The target is a bacterial transcriptional regulator of the helix-turn-helix type. Its binding site is a helical surface where aromatic and aliphatic side chains lie among charged ones.

Target sequence: MTYESALTALGDPTRRKIFEALWSAPSTVSDLAKGQSVSRPAVSQHLKVLEAANMVSVTPQGRSRLYAVRPEGLDGLRSYIDRFWGDVLGAYGAEVRRRTLKH

The starting design is an 88-residue minibinder that faces this site with its second and third helices: MSSEEVEEFIERMRKRVDELAEKRKKGEISREELEKEGLEILFEIRNSIDKVFELEKEGRAPPSFVSQIFELFEAFIELFVRIIKLLD

Predicted complex (target, then binder):
Amino acid sequence: MTYESALTALGDPTRRKIFEALWSAPSTVSDLAKGQSVSRPAVSQHLKVLEAANMVSVTPQGRSRLYAVRPEGLDGLRSYIDRFWGDVLGAYGAEVRRRTLKH
Amino acid sequence: MSSEEVEEFIERMRKRVDELAEKRKKGEISREELEKEGLEILFEIRNSIDKVFELEKEGRAPPSFVSQIFELFEAFIELFVRIIKLLD
């Protein structure tokens, strides 16, 4: 899983709320749709994105599918933020150096 | 940190950047001082994100901790862009 996959997966505010709901408790599509006031097809599409990013898992529960956050589901997000901070420091340093080089 | 505390923290950081922008416009702050203060603001936001992750690691994260991380990160990006523009 790339660090960019985690950011993309959690960039959508509705998808973030779905992920947080799953972090609190494993849930079905029906439960998430009710809780988030989002259509069942939309919830299903959000879950496909999260599953493709390896952030959630699914297991059978009777005729339904139960989604849950994987234990490592936030590792990609933490790593992305750490990497982005490094990029910020690099850009900040470059801006300072550009001023200095004009002299 | 509670949701209200995150919102209050972000508001304080925005006000600090607003003050830097006013001082820059008025010629009341040197470039060196702007560079230093800007970086301090960014470090403070980064440290707040670290605190949320640490609470999660300790099993003490609030239910909305992912949203808190994103609010802080969005503020970080917003204020980074503003500070870089002030340095330009």

All structures and outcomes here come from comparing computed models of the interface, and none is measured. Edited residues always belong to the binder, and the partners they touch belong to the target. Each step is compared with the working design, meaning the best one so far.

## Step 1: Phe43→Leu, Phe73→Ser, Ile84→Trp

Phe43 in helix 2 rests on the target's Trp85. In helix 3, Phe73 lies against Tyr80, Ile81 and Phe84, and Ile84 meets Tyr92. The variant is predicted to bind worse. Trp84 reaches Ala91 and Glu95, but Leu43 has no steady partner and Ser73 only grazes Ile81. The lost aromatic packing probably outweighs what tryptophan adds.

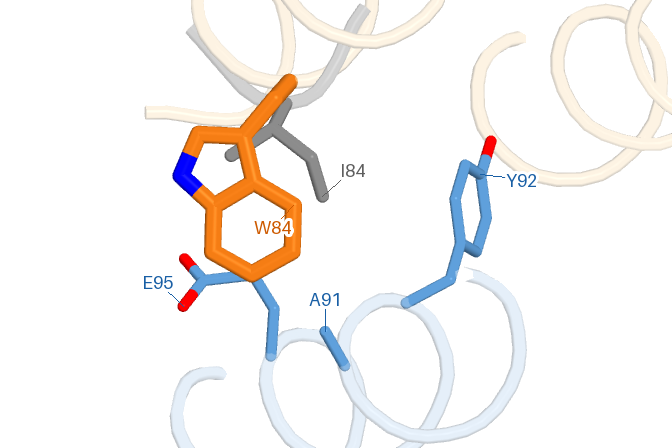
Ile84→Trp, with the old side chain gray, the new one orange, and the target's Ala91, Tyr92 and Glu95 blue. In every panel, a dashed line is a polar contact in that particular model; the discussion ignores those that don't recur across predictions.

## Step 2: Phe43→Lys, Ser64→Thr, Asp88→Ala

Phe43 covers Trp85, loop residue Ser64 brushes Glu20, and the terminal Asp88 forms a salt bridge with Arg98 while sitting near Glu95. Predicted affinity is about the same, and the edits are not kept. Lys43 still lies on Trp85, presumably through its hydrocarbon stem, and Thr64 behaves like serine. Ala88 removes both an attraction and a repulsion, which may cancel.

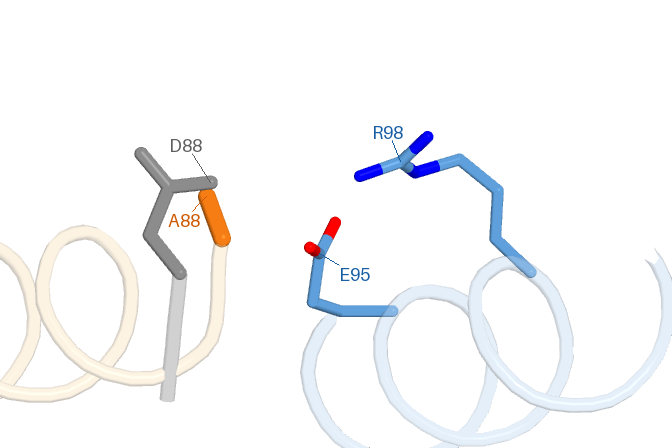
Asp88→Ala beside the target's Glu95 and Arg98.

## Step 3: Leu39→Val, Ile69→Arg, Leu87→Tyr

Leu39 in helix 2 and Leu87 in helix 3 both contact Tyr92, while Ile69 in helix 3 lightly touches Leu77 and Ile81. Predicted affinity is far lower. The binder cannot be placed reliably, so there are no new contacts to read. Putting arginine's charge beside hydrophobic target residues is one plausible cause.

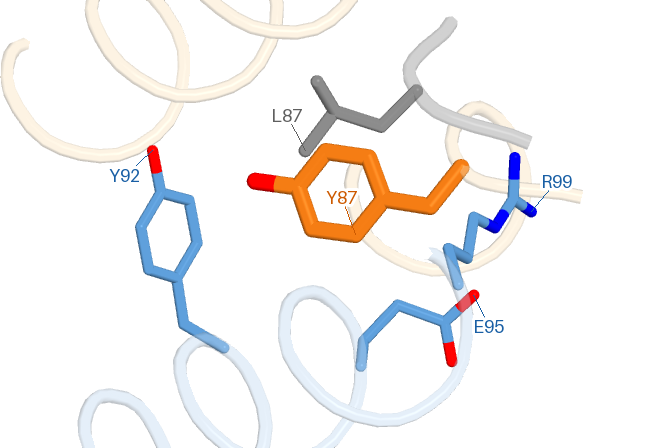
Leu87→Tyr with the target's Tyr92, Glu95 and Arg99.

## Step 4: Ser64→Arg, Val66→Tyr, Ser67→His

Around the start of helix 3, Val66 nestles against Phe19, Glu20 and Leu74. Ser67 hydrogen-bonds to Glu20, and Ser64 skims it. This version is predicted to bind much more weakly, and its arrangement on the target is uncertain. Three larger side chains may be too much where the proteins approach closely.

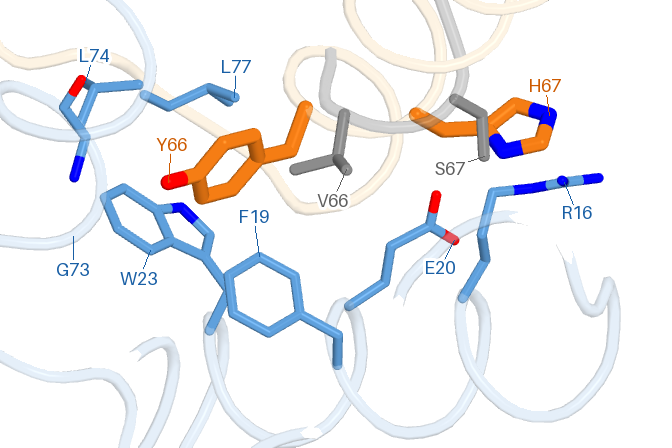
Val66→Tyr and Ser67→His among the target's Arg16, Phe19, Glu20, Trp23 and Leu74.

## Step 5: Arg46→His, Phe53→Leu, Leu87→Val

In helix 2, Arg46 pairs with Asp82 and leans on Trp85, and Phe53 covers Arg78 and Ile81. Leu87 touches Tyr92 and Glu95. The result is lower predicted affinity. His46 keeps only Trp85, Leu53 keeps only Arg78, and Val87 makes no lasting contact. The smaller side chains seem to lack the necessary reach.

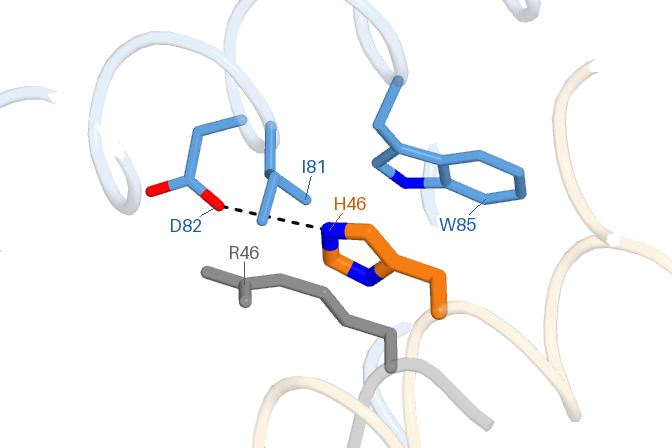
Arg46→His near the target's Ile81, Asp82 and Trp85.

## Step 6: Leu34→Tyr, Phe65→Ile, Val66→Tyr

Leu34 in helix 2 just reaches Tyr92. Phe65 in helix 3 sits on Trp23 and Leu74, and Val66 on Phe19, Glu20 and Leu74. The design is predicted to bind far worse, with no dependable model of the complex. Tyr66 also appears in step 4, which hints at crowding there, though neither step isolates it.

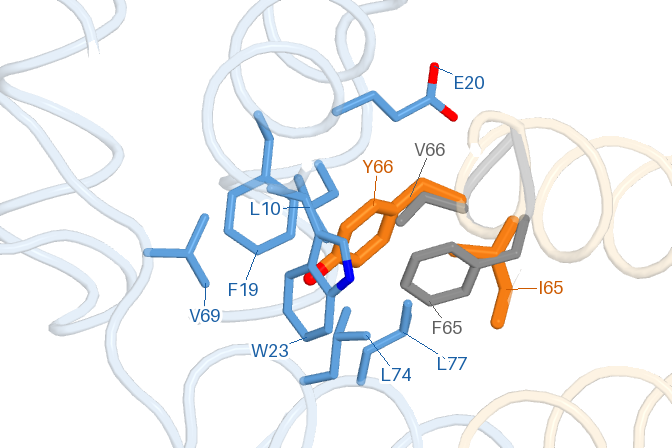
Val66→Tyr and Phe65→Ile, overlaid on the working design's pose, with the target's Phe19, Glu20, Trp23 and Leu74.

## Step 7: Val66→Ala, Phe70→His, Phe73→His

Phe70 in helix 3 fits among Leu7, Leu10, Arg16 and Leu77. On either side, Val66 touches the Phe19 patch and Phe73 the Tyr80 patch. Predicted binding weakens. Ala66 retains only Glu20 and His70 only Arg16, while His73 contacts Leu7, Phe84 and Trp85, hydrogen-bonding to the last. That bond apparently cannot repay the lost hydrophobic burial.

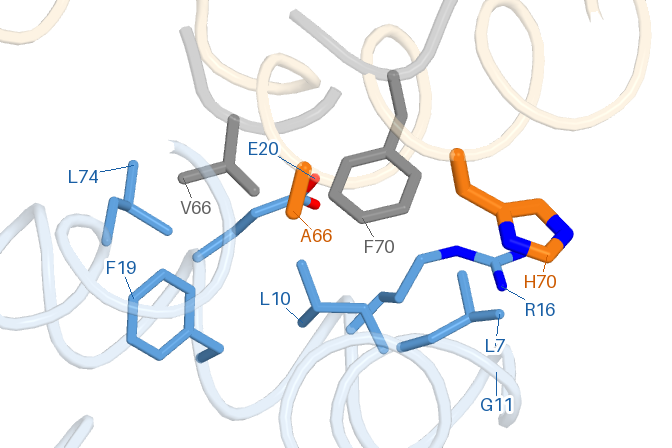
Val66→Ala and Phe70→His with the target's Leu7, Leu10, Arg16, Phe19 and Glu20.

## Step 8: Leu39→Met, Arg46→Phe, Phe73→Ile

Leu39 lies on Tyr92, Arg46 engages Asp82 and Trp85, and Phe73 spans Tyr80, Ile81 and Phe84. Predicted affinity falls sharply. No trustworthy pose emerges, so contacts cannot explain the drop. Removing a salt bridge while swapping a central ring for a β-branched side chain could contribute.

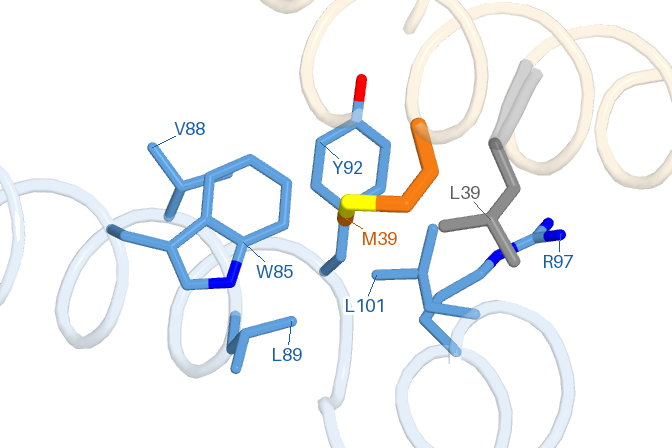
Leu39→Met near the target's Trp85, Val88, Leu89 and Tyr92.

## Step 9: Glu35→Phe, Arg46→Gln, Leu87→Tyr

Glu35 in helix 2 touches Val96 and has a backbone hydrogen bond with Tyr92. Arg46 pairs with Asp82, and Leu87 meets Tyr92 and Glu95. The combination is predicted to bind worse. Both new rings contact Tyr92 and Val96, but Gln46 has no salt bridge, and the binder's Leu39 loses its backbone bond to Tyr92. Extra packing at this end does not appear to offset the disturbance.

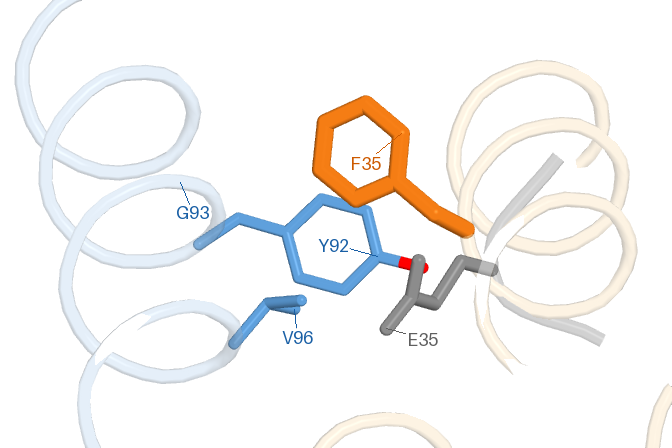
Glu35→Phe beside the target's Tyr92, Gly93 and Val96.

## Step 10: Phe43→Val, Phe65→Val, Phe70→Val

Phe43 contacts Trp85, Phe65 covers Trp23 and Leu74, and Phe70 occupies the patch around Leu7 and Leu77. With valines in their place, predicted affinity is lower. Val43 still reaches Trp85, but Val65 merely brushes Glu20, and Val70 holds only Leu10 and Arg16. Hydrophobicity without enough size is probably insufficient at binder positions 65 and 70.

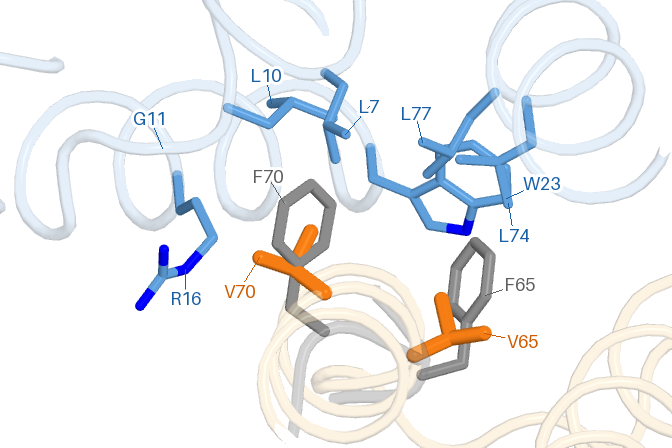
Phe70→Val and Phe65→Val with the target's Leu7, Leu10, Arg16, Trp23, Leu74 and Leu77.

## Step 11: Arg31→Pro, Glu56→Ala, Pro62→Ala

Arg31, early in helix 2, forms a salt bridge with Glu95 but also presses against the positive Arg99. Glu56, at the helix's far end, touches Trp23, and loop residue Pro62 has no regular partner. This variant is predicted to bind far more tightly and becomes the working design.

Pro31 only grazes Arg99, Ala56 keeps Trp23, and Ala62 stays off the target. The binder's Phe53 gains Leu77 and its Phe65 gains Glu20, although Arg46 loses its salt bridge and Ser67 one bond to Glu20. Relief of charge repulsion, a nonpolar neighbor for Trp23 or a more adaptable loop could each help, but their effects cannot be separated.

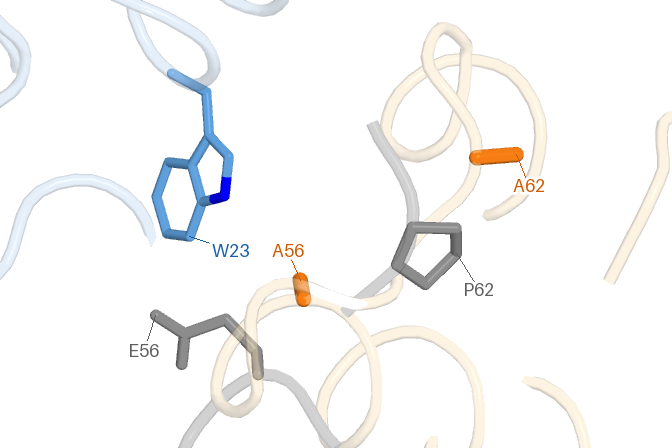
Glu56→Ala and Pro62→Ala with the target's Trp23.

## Step 12: Phe70→Ala, Phe80→Val, Asp88→Glu

Phe70 now touches Gly11 as well as Leu7, Leu10, Arg16 and Leu77. Phe80 in helix 3 rests on Val88, and Asp88 lies near Glu95. Predicted affinity drops below that of the new working design. Val80 and Glu88 keep the same neighbors, whereas Ala70 holds none, making the vacated patch the likeliest cause.

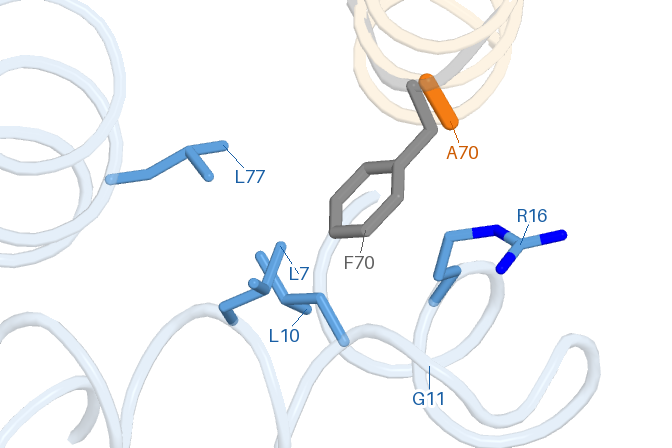
Phe70→Ala amid the target's Leu7, Leu10, Gly11, Arg16 and Leu77.

## Step 13: Gly38→Leu, Leu39→Glu, Phe73→Met

Gly38 in helix 2 hardly reaches Tyr92, Leu39 lies against it, and Phe73 covers Tyr80, Ile81 and Phe84. The edited binder is predicted to bind more weakly. Leu38 and Glu39 both contact Tyr92, but Met73 lets go of Tyr80. That loss, or a carboxylate replacing leucine beside an aromatic ring, may be responsible.

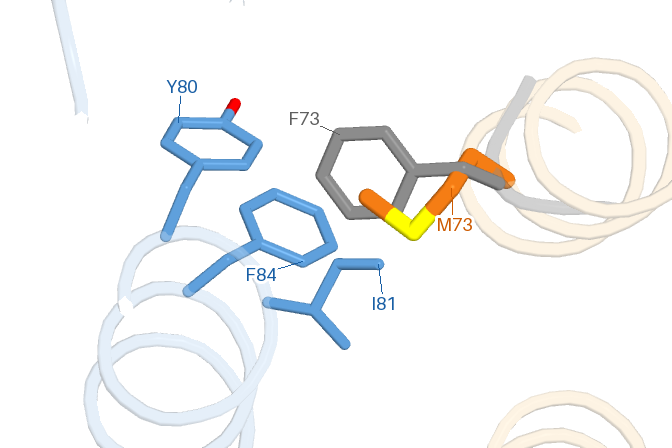
Phe73→Met against the target's Tyr80, Ile81 and Phe84.

## Step 14: Phe43→Leu, Phe73→Arg, Ile83→Phe

Phe43 sits on Trp85, Phe73 on the Tyr80 patch, and Ile83 in helix 3 on Tyr92. Much lower predicted affinity follows. Phe83 keeps Tyr92, and Arg73 hydrogen-bonds to Tyr80 but gives up Ile81 and Phe84. Leu43 leaves Trp85, and the binder's Leu42 loses both Trp85 and Tyr92. A charge in the hydrophobic center may unsettle packing well beyond its own position.

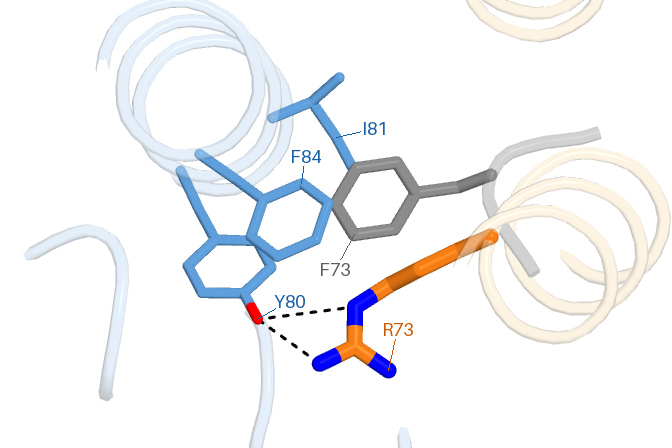
Phe73→Arg with the target's Tyr80, Ile81 and Phe84.

## Step 15: Leu39→Lys, Glu54→Tyr, Ser67→Asp

Leu39 contacts Tyr92, Glu54 in helix 2 skims Arg78, and Ser67 now hydrogen-bonds to Arg16, with a backbone bond to Glu20. This set is predicted to bind worse. Asp67 gains salt bridges with Arg16 and Lys17 but sits near the negative Glu20. Lys39 loses the backbone bond to Tyr92, and Tyr54 finds no stable partner. Repulsion and the cost of shedding water may cancel the new ion pairs.

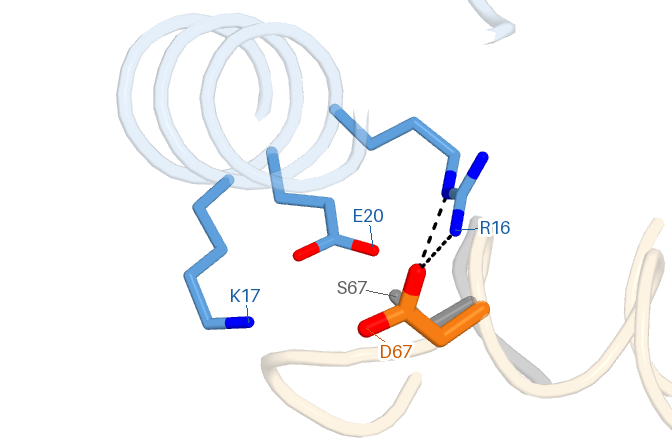
Ser67→Asp near the target's Arg16, Lys17 and Glu20.

## Step 16: Phe53→Trp, Phe65→Met, Ile69→Trp

Phe53 fits against Leu74, Leu77, Arg78 and Ile81, and Phe65 against Glu20, Trp23 and Leu74. Ile69 brushes Leu77 and Ile81. Predicted binding is far weaker, and the binder has no well-defined placement. Two tryptophans directed at the same patch may overfill it.

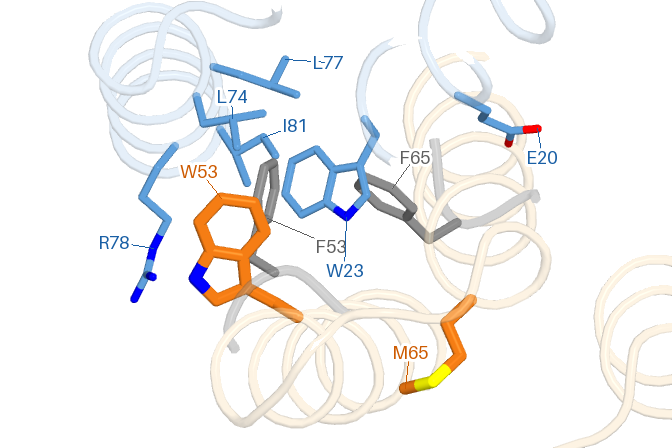
Phe53→Trp and Phe65→Met with the target's Trp23, Leu74, Leu77, Arg78 and Ile81.

## Step 17: Gly38→Thr, Arg46→Lys, Phe76→Leu

Gly38 scarcely meets Tyr92, Arg46 now rests on Trp85 without a salt bridge, and Phe76 in helix 3 contacts Phe84, Trp85 and Val88. Predicted affinity is higher, so all three edits join the working design.

Thr38 hydrogen-bonds to Tyr92, which loses its backbone bond with the binder's Leu39. Lys46 restores the Asp82 salt bridge while staying on Trp85, and Leu76 retains Phe84 and Trp85. The binder's Phe43 also gains Leu89, and its Phe80 gains Ala91. The new polar contacts and adjusted packing plausibly share the credit.

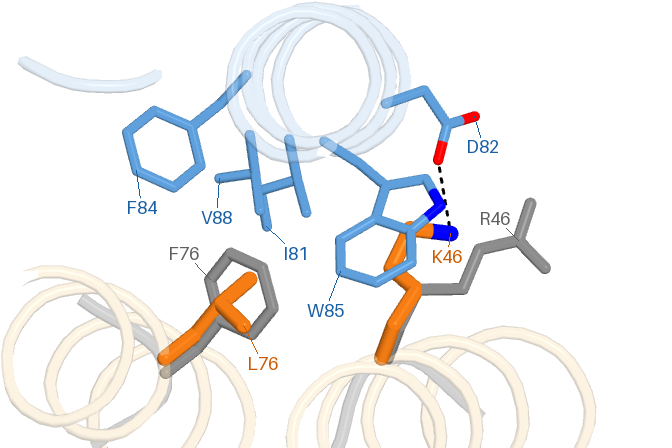
Phe76→Leu and Arg46→Lys with the target's Asp82, Phe84, Trp85 and Val88.

## Step 18: Ile49→Pro, Ser67→Glu, Phe73→Leu

Ile49, well inside helix 2, touches Ile81. Ser67 bonds with Arg16 and Glu20, and Phe73 covers Tyr80, Ile81 and Phe84. The variant is predicted to bind much worse. Glu67 pairs with Arg16, but Pro49 loses Ile81 and Leu73 keeps only Phe84. The binder's Phe43 also parts from Trp85, and its Lys46 from Asp82, suggesting that proline distorts the helix.

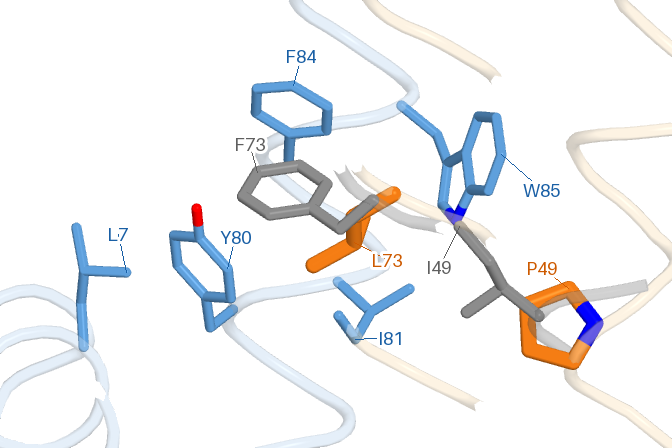
Phe73→Leu and Ile49→Pro with the target's Tyr80, Ile81, Phe84 and Trp85.

## The final design and what this target wants

The best design combines Arg31→Pro, Glu56→Ala and Pro62→Ala from step 11 with Gly38→Thr, Arg46→Lys and Phe76→Leu from step 17. It is predicted to bind far better than the start, with a confidently modelled interface.

Final sequence: MSSEEVEEFIERMRKRVDELAEKRKKGEISPEELEKETLEILFEIKNSIDKVFELAKEGRAAPSFVSQIFELFEALIELFVRIIKLLD

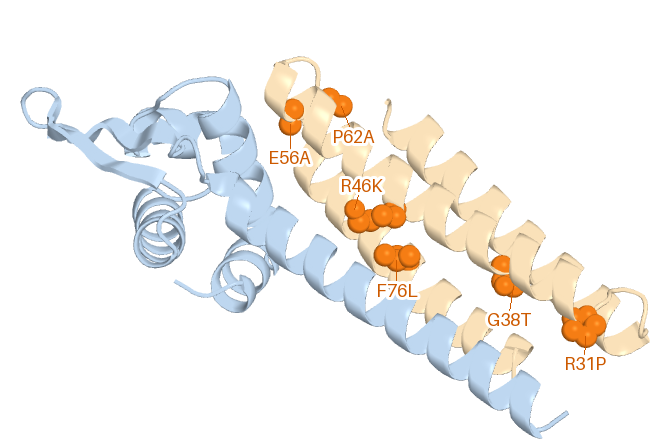
The final complex, with the target pale blue, the binder pale orange and the side chains that differ from the start as orange spheres.

Because the edits come in groups, preferences at single positions are inferences. The predictions favor a hydrophobic face built on four binder phenylalanines: Phe53 against Leu77 and Ile81, Phe65 against Trp23 and Leu74, Phe70 against Leu7 and Leu10, and Phe73 against Tyr80, Ile81 and Phe84. Every variant replacing one of them has lower predicted affinity. Aliphatic binder residues extend this face, with Leu39, Leu42 and Leu87 on Tyr92, Ile49 on Ile81, and Leu76 on Phe84 and Trp85.

Around that core, the predictions favor compact binder residues such as Ala56, Val66 and Ser67, a small hydrogen-bonding side chain at 38, and a long positive one at 46 that can reach both Trp85 and Asp82. They may also favor removing the positive charge at 31, near the target's Arg99. They disfavor smaller or polar replacements for the four rings, extra bulk at 66 and 69, acidic residues at 67, and proline deep within helix 2, although one is accommodated near its start.